Substitutions in a minibinder designed against an AraC/XylS-type helix-turn-helix protein

The target is an HTH araC/xylS-type domain-containing protein from Planctomycetota.

Target sequence: MYDLPKIFMDSDNNHITDIVVARALEYIRSNVRKPIQVSEIAEFVSVSRRELERRFKKTLQSSIHQEIKIARVHLIKRMLLETPDSVSEIAVKLGFLENHIARYFRDVEGISPVEYRRKNLCAV

Starting binder sequence: MRELAGLARLSPEEREAYTENFKIFLGYSPATKNHLVLVLRTPDGEYHIFRLRPGITEEEAERFLARVARDDELFAAFLRELERLMQ

Folding the sequences together gives this model.
């Protein structure tokens, strides 16, 4: 019981207090249903694009472009499993240009969206 | 530290509502690939980011937070761990 939170939380240099990064992550999550420009995030958090990228690199050891992609791929995964929508229908709903969603998804997951759905769909 | 003490005084209903405000985001790292972060906004408007252990899935994290919201002992243990990490 007392050990369960320790099992979930990383123990090394875990705590970060960067309000800019935190607000940027909130913006990404709130806007995942459409394409997100780095510039609009930078405007939302009132810093330059360069400063935003610097903070993401320092805080999360990642780029903001990659964080956007990961967040949008996670939404695609949920839609693949929770709705009957075709990959093409998902692409339209999320604002992908024709044929771009499959490469976008594969870059993160290593397999196509169709294959992901086939391997992971549970008859619910 | 005093911001988390205020959280300990929340009613069960307030705890449930507040734990829905814990934001779980997938962070990317070339080394770990499954580096989720937990973002906590305390009542004073401060943001605290904590990394979850590598390999924790979003589903596991969401189930954990749901349990935290409904279990007084787990909620207290969770707050103690967050306070420890903030030191």
């Amino acid at each position: 019981m007392y050990d369960l939170p320790k099992i979930f939380m990383d123990s090394d240099n875990n705590h970060i207090t960067d309000i800019v990064v935190a607000r940027a992550l909130e913006y990404i999550r709130s806007n995942v249903r459409k394409p997100i420009q780095v510039s609009e995030i930078a405007e939302f958090v009132s810093v330059s694009r360069r400063e935003l990228e610097r903070r993401f690199k320092k805080t999360l050891q990642s780029s903001i472009h990659q964080e956007i992609k990961i967040a949008r791929v996670h939404l695609i995964k949920r839609m693949l499993l929770e709705t009957p929508d075709s990959v093409s229908e998902i692409a339209v709903k999320l604002g992908f240009l024709e044929n771009h969603i499959a490469r976008y998804f594969r870059d993160v997951e290593g397999i196509s969206p169709v294959e992901y759905r086939r391997k992971n769909l549970c008859a619910v | 530290m005093r911001e988390l003490a205020g959280l300990a005084r929340l009613s069960p209903e307030e705890r449930e509502a507040y734990t829905e405000n814990f934001k779980i985001f997938l962070g990317y790292s070339p080394a770990t690939k499954n580096h989720l972060v937990l973002v906590l906004r305390t009542p004073d408007g401060e943001y605290h980011i904590f990394r979850l252990r590598p390999g924790i899935t979003e589903e596991e994290a969401e189930r954990f937070l749901a349990r935290v919201a409904r279990d007084d002992e787990l909620f207290a243990a969770f707050l103690r761990e967050l306070e420890r990490l903030m030191q």

All structures and binding outcomes described here are computed predictions rather than measurements.

The starting binder serves as the template until a mutant improves on it. It is first altered by glutamate in place of Ala61, a helix residue that grazes the target's Phe8. Its predicted grip is thereby loosened. No reliable complex emerges, perhaps because a larger, charged side chain sits poorly beside that aromatic ring.

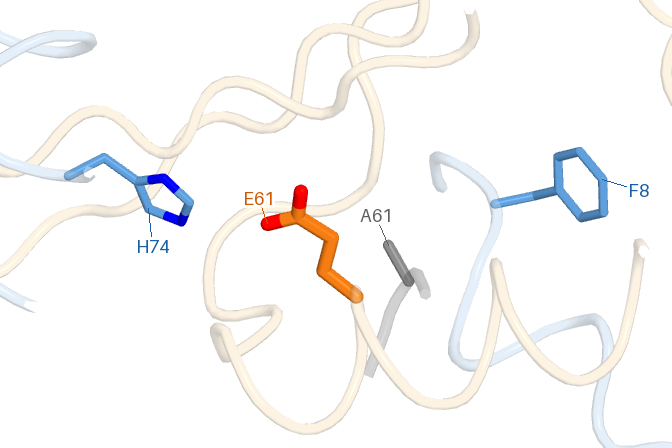
Glutamate in place of Ala61 near the target's Phe8 and His74, with the old side chain gray, the new one orange and target residues blue. Throughout, dashed lines are the polar contacts of just the one model drawn; the text counts only contacts that most of the models share.

The next mutant has proline in place of Gly27, aspartate in place of Leu52 and glutamate in place of Ala77. The original residues respectively brush the target's Glu67, lie against its Met9 and rest on its Pro5. This variant is predicted to lose affinity. Its placement is uncertain, and either the two charges at nonpolar contacts or the proline in a strand could be responsible.

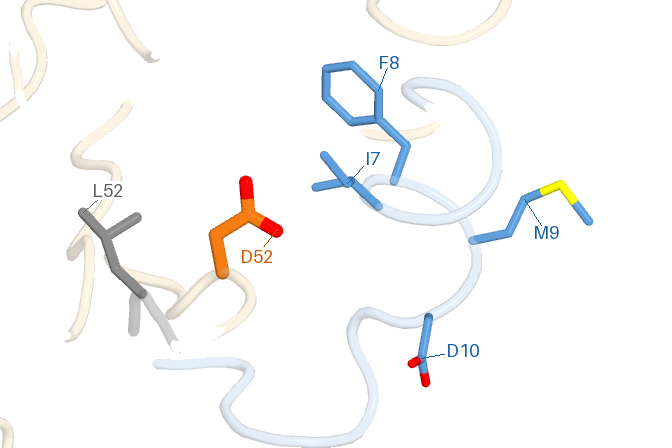
Aspartate in place of Leu52, with target residues Ile7 to Asp10.

Another mutant combines isoleucine in place of Leu38, glycine in place of Phe50 and alanine in place of Leu52. All three original residues meet the target's Met9, Leu38 only faintly, and Phe50 also covers its His15. Swapping these in is expected to leave a weaker binder. The model finds no convincing arrangement, plausibly because so much hydrophobic surface is removed.

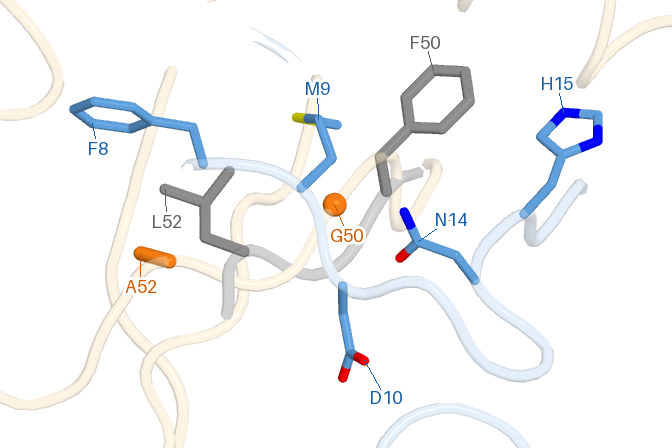
Glycine in place of Phe50 and alanine in place of Leu52, with the target's Phe8, Met9 and His15.

With phenylalanine in place of Glu73, a helix residue lacking any persistent target contact, the binder likely ranks below the template. No dependable pose is found, and the contacts do not explain why.

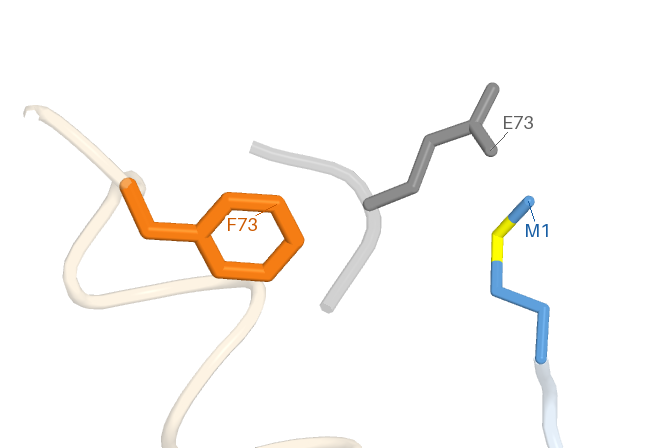
Phenylalanine in place of Glu73, with the target's Met1.

The binder is next given valine in place of Ile24, leucine in place of Phe25 and alanine in place of Arg51. In the template, the Ile24 backbone hydrogen-bonds to the target's Arg29, Phe25 lies across its Leu25, Glu26 and Arg29, and Arg51 bonds to its Asp10, Asn13 and Asn14. The modelled grip loosens. The complex is unresolved, and with two contact regions changed together, no single cause can be assigned.

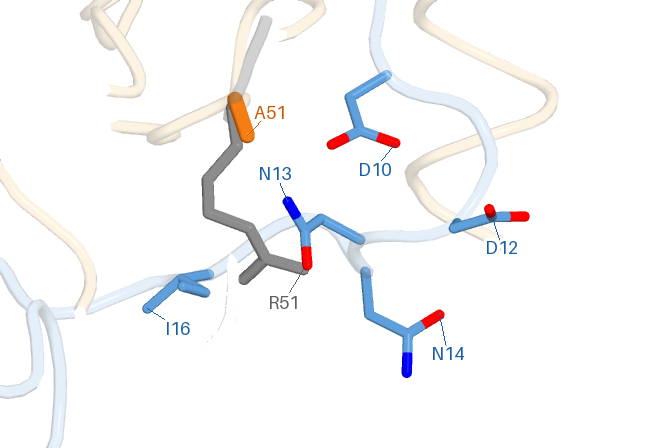
Alanine in place of Arg51, with the target's Asp10, Asn13 and Asn14.

Lysine in place of Phe25 is paired with tryptophan in place of Arg80. The former position faces the target's Leu25, Glu26 and Arg29, while the latter makes no lasting contact. The variant is predicted to lose affinity. It has no well-defined pose, possibly because lysine replaces a flat ring with a positive charge near the target's Arg29, although the tryptophan may contribute.

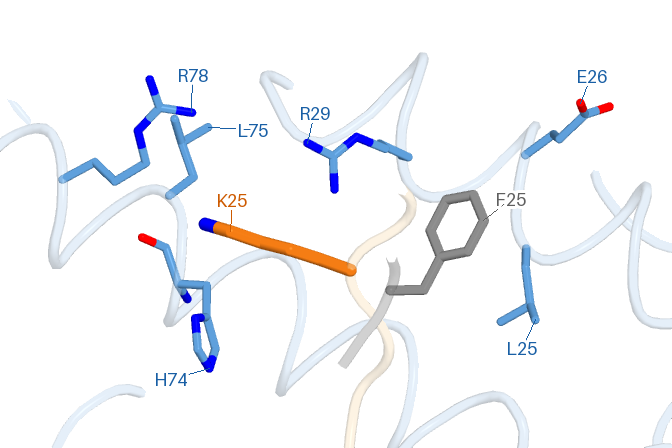
Lysine in place of Phe25, with the target's Leu25, Glu26 and Arg29.

Leucine in place of Tyr47 removes a strand side chain that lies along the target's Ile19, Ala22, Arg23 and Glu26 and hydrogen-bonds to that glutamate. The swap is expected to leave a weaker binder. No reliable complex forms in the model, which suggests that the position needs length and a polar tip, both lacking in leucine.

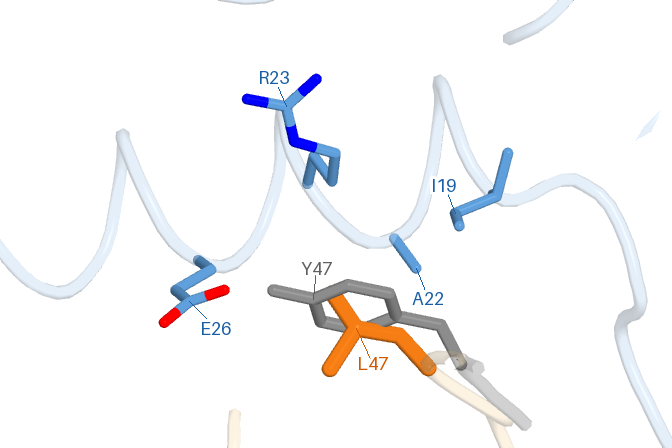
Leucine in place of Tyr47, with the target's Ile19, Ala22, Arg23 and Glu26.

With tyrosine in place of Leu82, a helix residue just within reach of the target's Met9, the binder likely ranks below the template. Its position on the target is uncertain. The bulkier, more polar ring may disturb local packing.

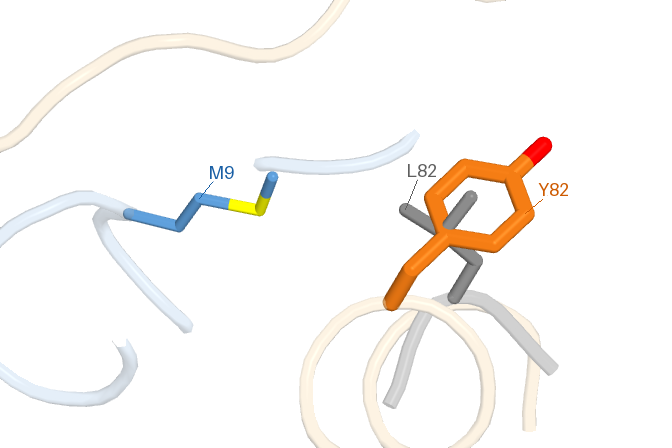
Tyrosine in place of Leu82, with the target's Met9.

The binder is then altered by asparagine in place of Pro30, a loop residue with no consistent target contact. Its predicted grip tightens, and this mutant becomes the template. Asn30 rests against the target's Ser62, and the binder's Tyr28 gains packing with the target's His74. Removing proline's backbone constraint may let this segment settle closer.

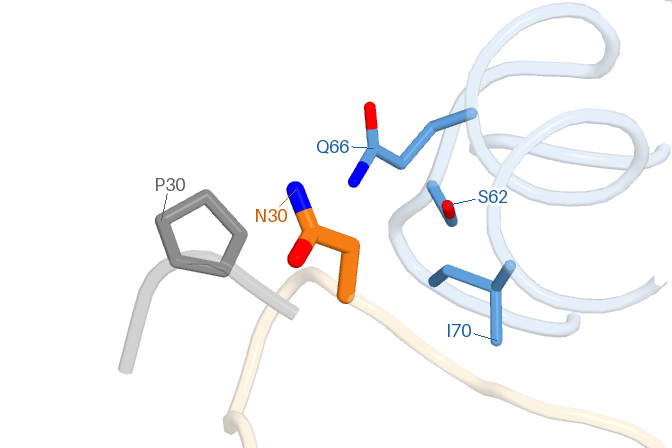
Asparagine in place of Pro30, with the target's Ser62, Gln66 and Ile70.

Proline in place of Tyr28 changes a strand residue that lies on the target's Ile70 and His74, hydrogen-bonding to that histidine and, through its backbone, to the target's Glu67. The variant is predicted to lose much of its affinity. No credible pose remains, probably because proline offers neither an aromatic surface nor a backbone hydrogen-bond donor.

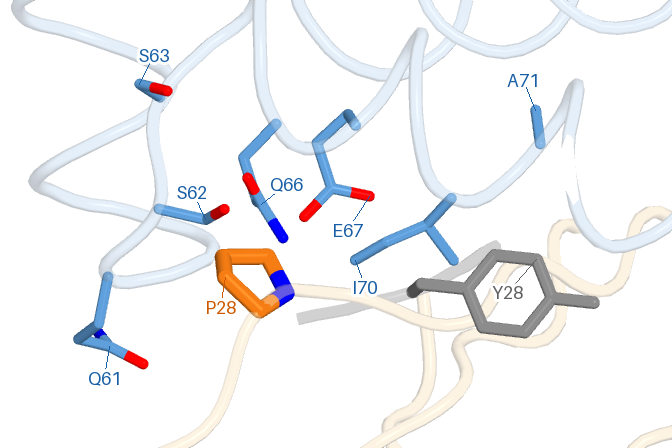
Proline in place of Tyr28, with the target's Glu67 and Ile70.

Glycine in place of Phe22 and glutamate in place of Thr32 alter two loop residues, neither in regular contact with the target. The swap is expected to leave a stronger binder, and both substitutions enter the template. Gly22 only skims the target's Arg29 and Glu32 stays clear, so the contacts do little to explain the gain.

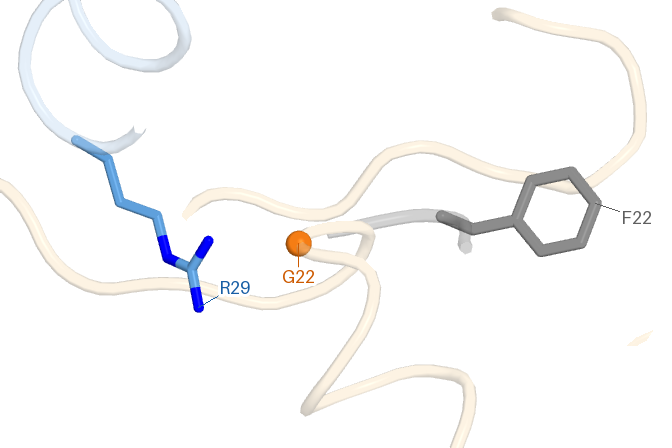
Glycine in place of Phe22, with the target's Arg29.

Valine in place of Ile49 accompanies histidine in place of Arg51. Ile49 pairs its backbone with the target's Ile16 and nestles against its Ile16, Val21 and Ala22, while Arg51 now bonds to its Asp10 and Gln61. With these substitutions, the binder likely ranks far below the template. The complex is unresolved. Valine may underfill the hydrophobic site, but its effect cannot be separated from that of histidine.

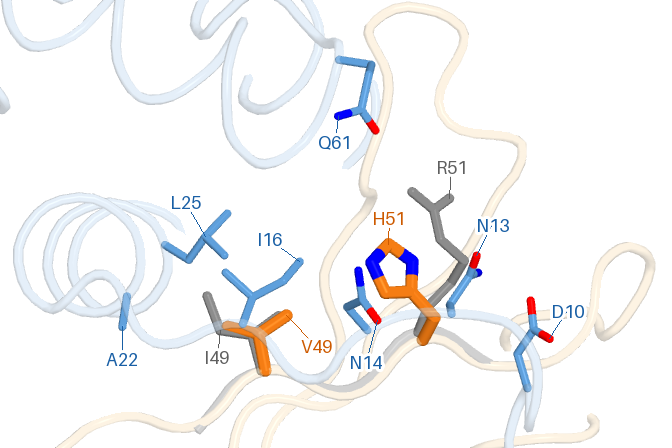
Valine in place of Ile49 and histidine in place of Arg51, with the target's Asp10, Ile16, Ala22 and Gln61.

The binder next receives tyrosine in place of Phe25, leucine in place of Arg53 and isoleucine in place of Ala77. Phe25 covers the target's Leu25, Glu26 and Arg29, Arg53 runs along its residues 6 to 10 and hydrogen-bonds to their backbone, and Ala77 meets its Pro5. The modelled grip loosens greatly. Tyr25 keeps its packing and adds a bond to the target's Ala22 backbone, while Ile77 shifts to the target's Leu4. Leu53 retains packing and backbone pairing but cannot make arginine's side-chain hydrogen bonds, a plausible though unisolated cause.

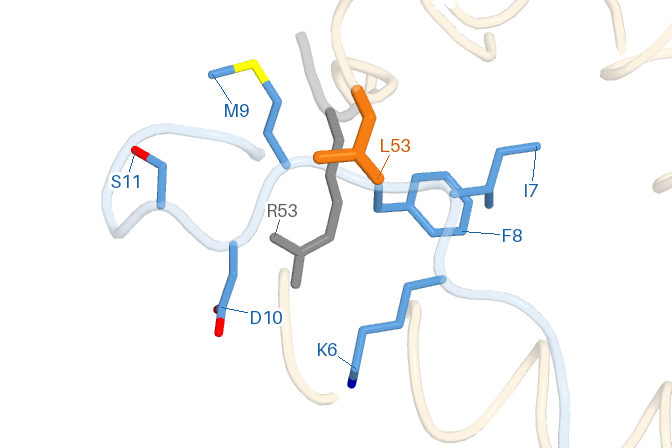
Leucine in place of Arg53, with target residues Lys6 to Ser11.

Lysine in place of Tyr28 again removes the ring that lies on the target's Ile70 and His74, at a position whose backbone bonds to its Glu67. This variant is predicted to lose a great deal of affinity. No trustworthy pose is found. Since lysine, unlike proline, keeps its backbone donor, the two mutants together suggest that the tyrosine side chain itself matters.

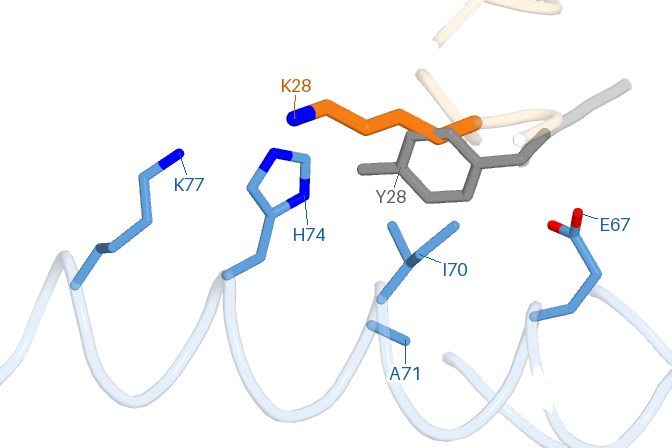
Lysine in place of Tyr28, with the target's Glu67, Ile70 and His74.

Arginine in place of Tyr47 is combined with isoleucine in place of Arg51. The tyrosine spans the target helix from Ile19 to Glu26, and Arg51 bonds to the target's Asp10 and Gln61. The swap is expected to leave an about equally good binder, and the template is retained. Arg47 forms a salt bridge with the target's Glu26, though close to the like charge of its Arg23. Ile51 lies against the target's Met9, Asn14 and Ile16 and keeps backbone pairing, now with Met9 and Asn14. Both replacements may be adequate, or a gain at one may offset a loss at the other.

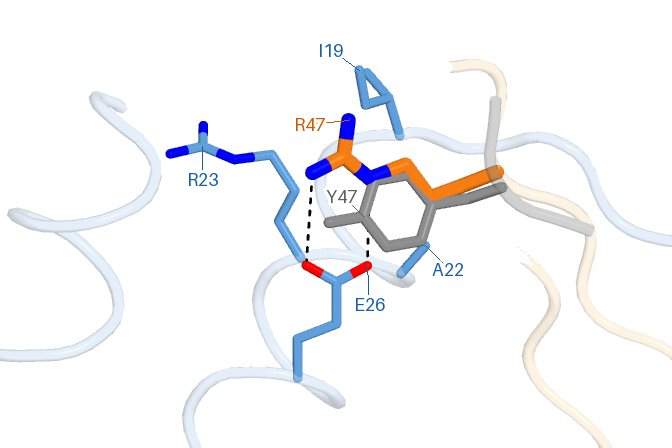
Arginine in place of Tyr47, with the target's Ile19, Ala22, Arg23 and Glu26.

With phenylalanine in place of Leu52, the loop residue resting on the target's Met9, the binder likely ranks below the template. The ring reaches both Phe8 and Met9 of the target, but the binder's Phe50 and Leu85 lose contact with Met9, and its Glu60 with Phe8. The extra bulk may displace neighbouring side chains.

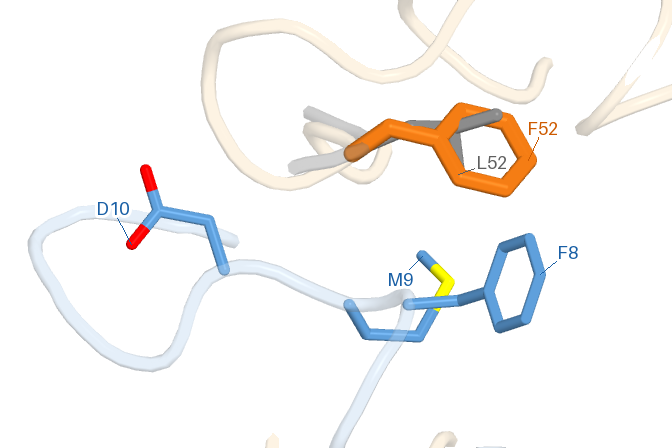
Phenylalanine in place of Leu52, with the target's Phe8, Met9 and Asp10.

The binder is altered by threonine in place of Val37, a strand residue lightly touching the target's Leu25 and Leu60. Its predicted grip is greatly loosened. No reliable complex results. Because the two side chains are similar in shape, the likely cost is a hydroxyl in nonpolar surroundings.

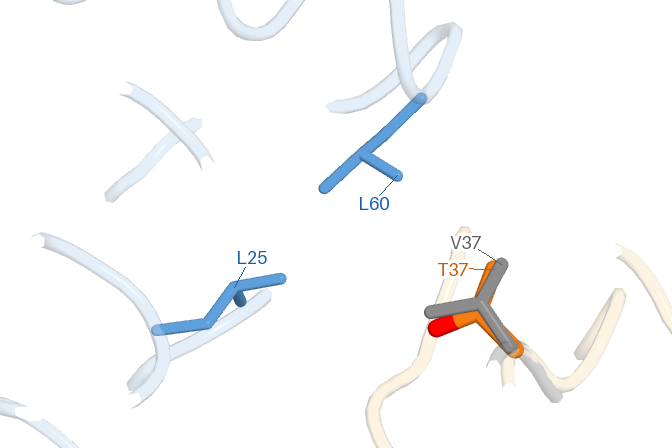
Threonine in place of Val37, with the target's Leu25 and Leu60.

Alanine in place of Glu58 shortens a helix residue that leans on and hydrogen-bonds to the target's His74. The variant is predicted to gain affinity and becomes the template. Ala58 still touches that histidine, so the hydrogen bond appears dispensable. Elsewhere, the binder's Phe50 moves from the target's Met9 to its Phe8, and Arg51 switches backbone partner from the target's Asp10 to its Met9. The contacts do not show how alanine brings this about.

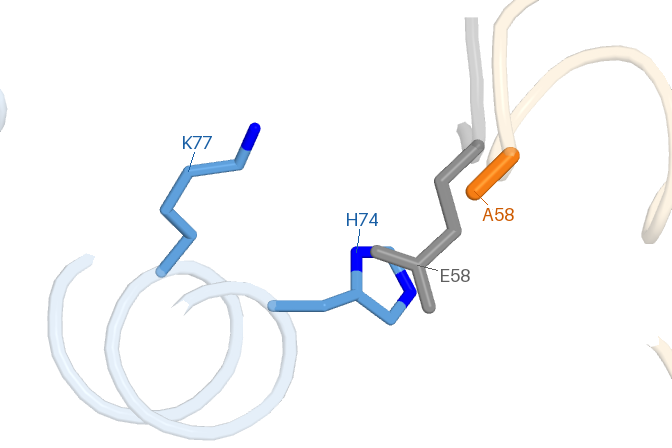
Alanine in place of Glu58, with the target's His74 and Lys77.

Three loop substitutions come together: arginine in place of Lys33, proline in place of Asn34 and valine in place of Ile56. Only Ile56 consistently meets the target, at Ile7. Swapping them in is expected to leave a stronger binder, and all are kept. Val56 preserves that contact, while Arg33 and Pro34 make no lasting ones. The binder's Tyr28, Ser29 and Asn30 gain packing against the target's Gln66, Leu60 and Ser62, respectively. A better-shaped loop is a possible reason, but no single substitution can be credited.

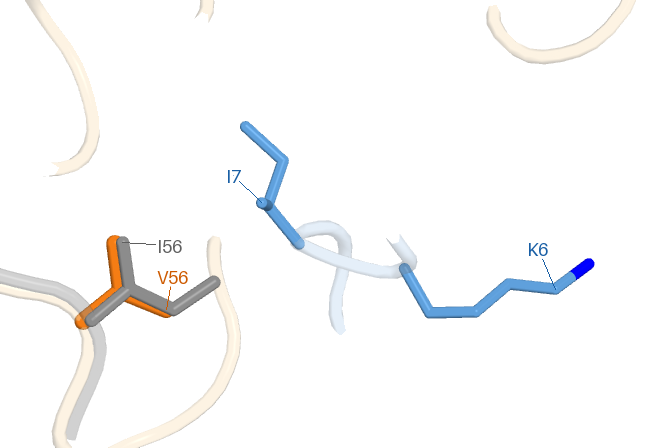
Valine in place of Ile56, with the target's Lys6 and Ile7.

This mutant is the best design overall, with a confidently modelled interface and far better predicted binding than the start. It carries Gly22, Asn30, Glu32, Arg33, Pro34, Val56 and Ala58.

Final binder sequence: MRELAGLARLSPEEREAYTENGKIFLGYSNAERPHLVLVLRTPDGEYHIFRLRPGVTAEEAERFLARVARDDELFAAFLRELERLMQ

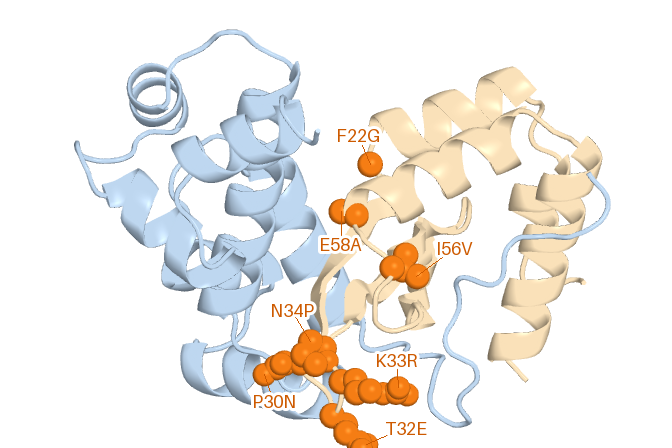
The final complex, with the target pale blue, the binder pale orange and side chains that differ from the start as orange spheres.

The predictions favor a binder that pairs its backbone with the target's extended N-terminal segment while covering the adjacent helices. Binder positions 49, 51 and 53 supply that pairing, with isoleucine preferred at 49 and arginine at 53, although this evidence comes from combined substitutions. Phe50 and Leu52 provide hydrophobic cover around the target's Phe8. On the helices, the models favor the binder's Tyr28 against the target's Ile70, a long hydrogen-bond donor at position 47 facing its Glu26 and, less certainly, Phe25 against its Leu25 and Arg29. Alanine suffices at position 58, and the other predicted gains come from loop changes that leave the main contact residues intact. The substitutions to avoid are those that remove the Tyr28 ring, put polar groups at nonpolar positions such as 37 and 61, or add bulk at 52 and 82.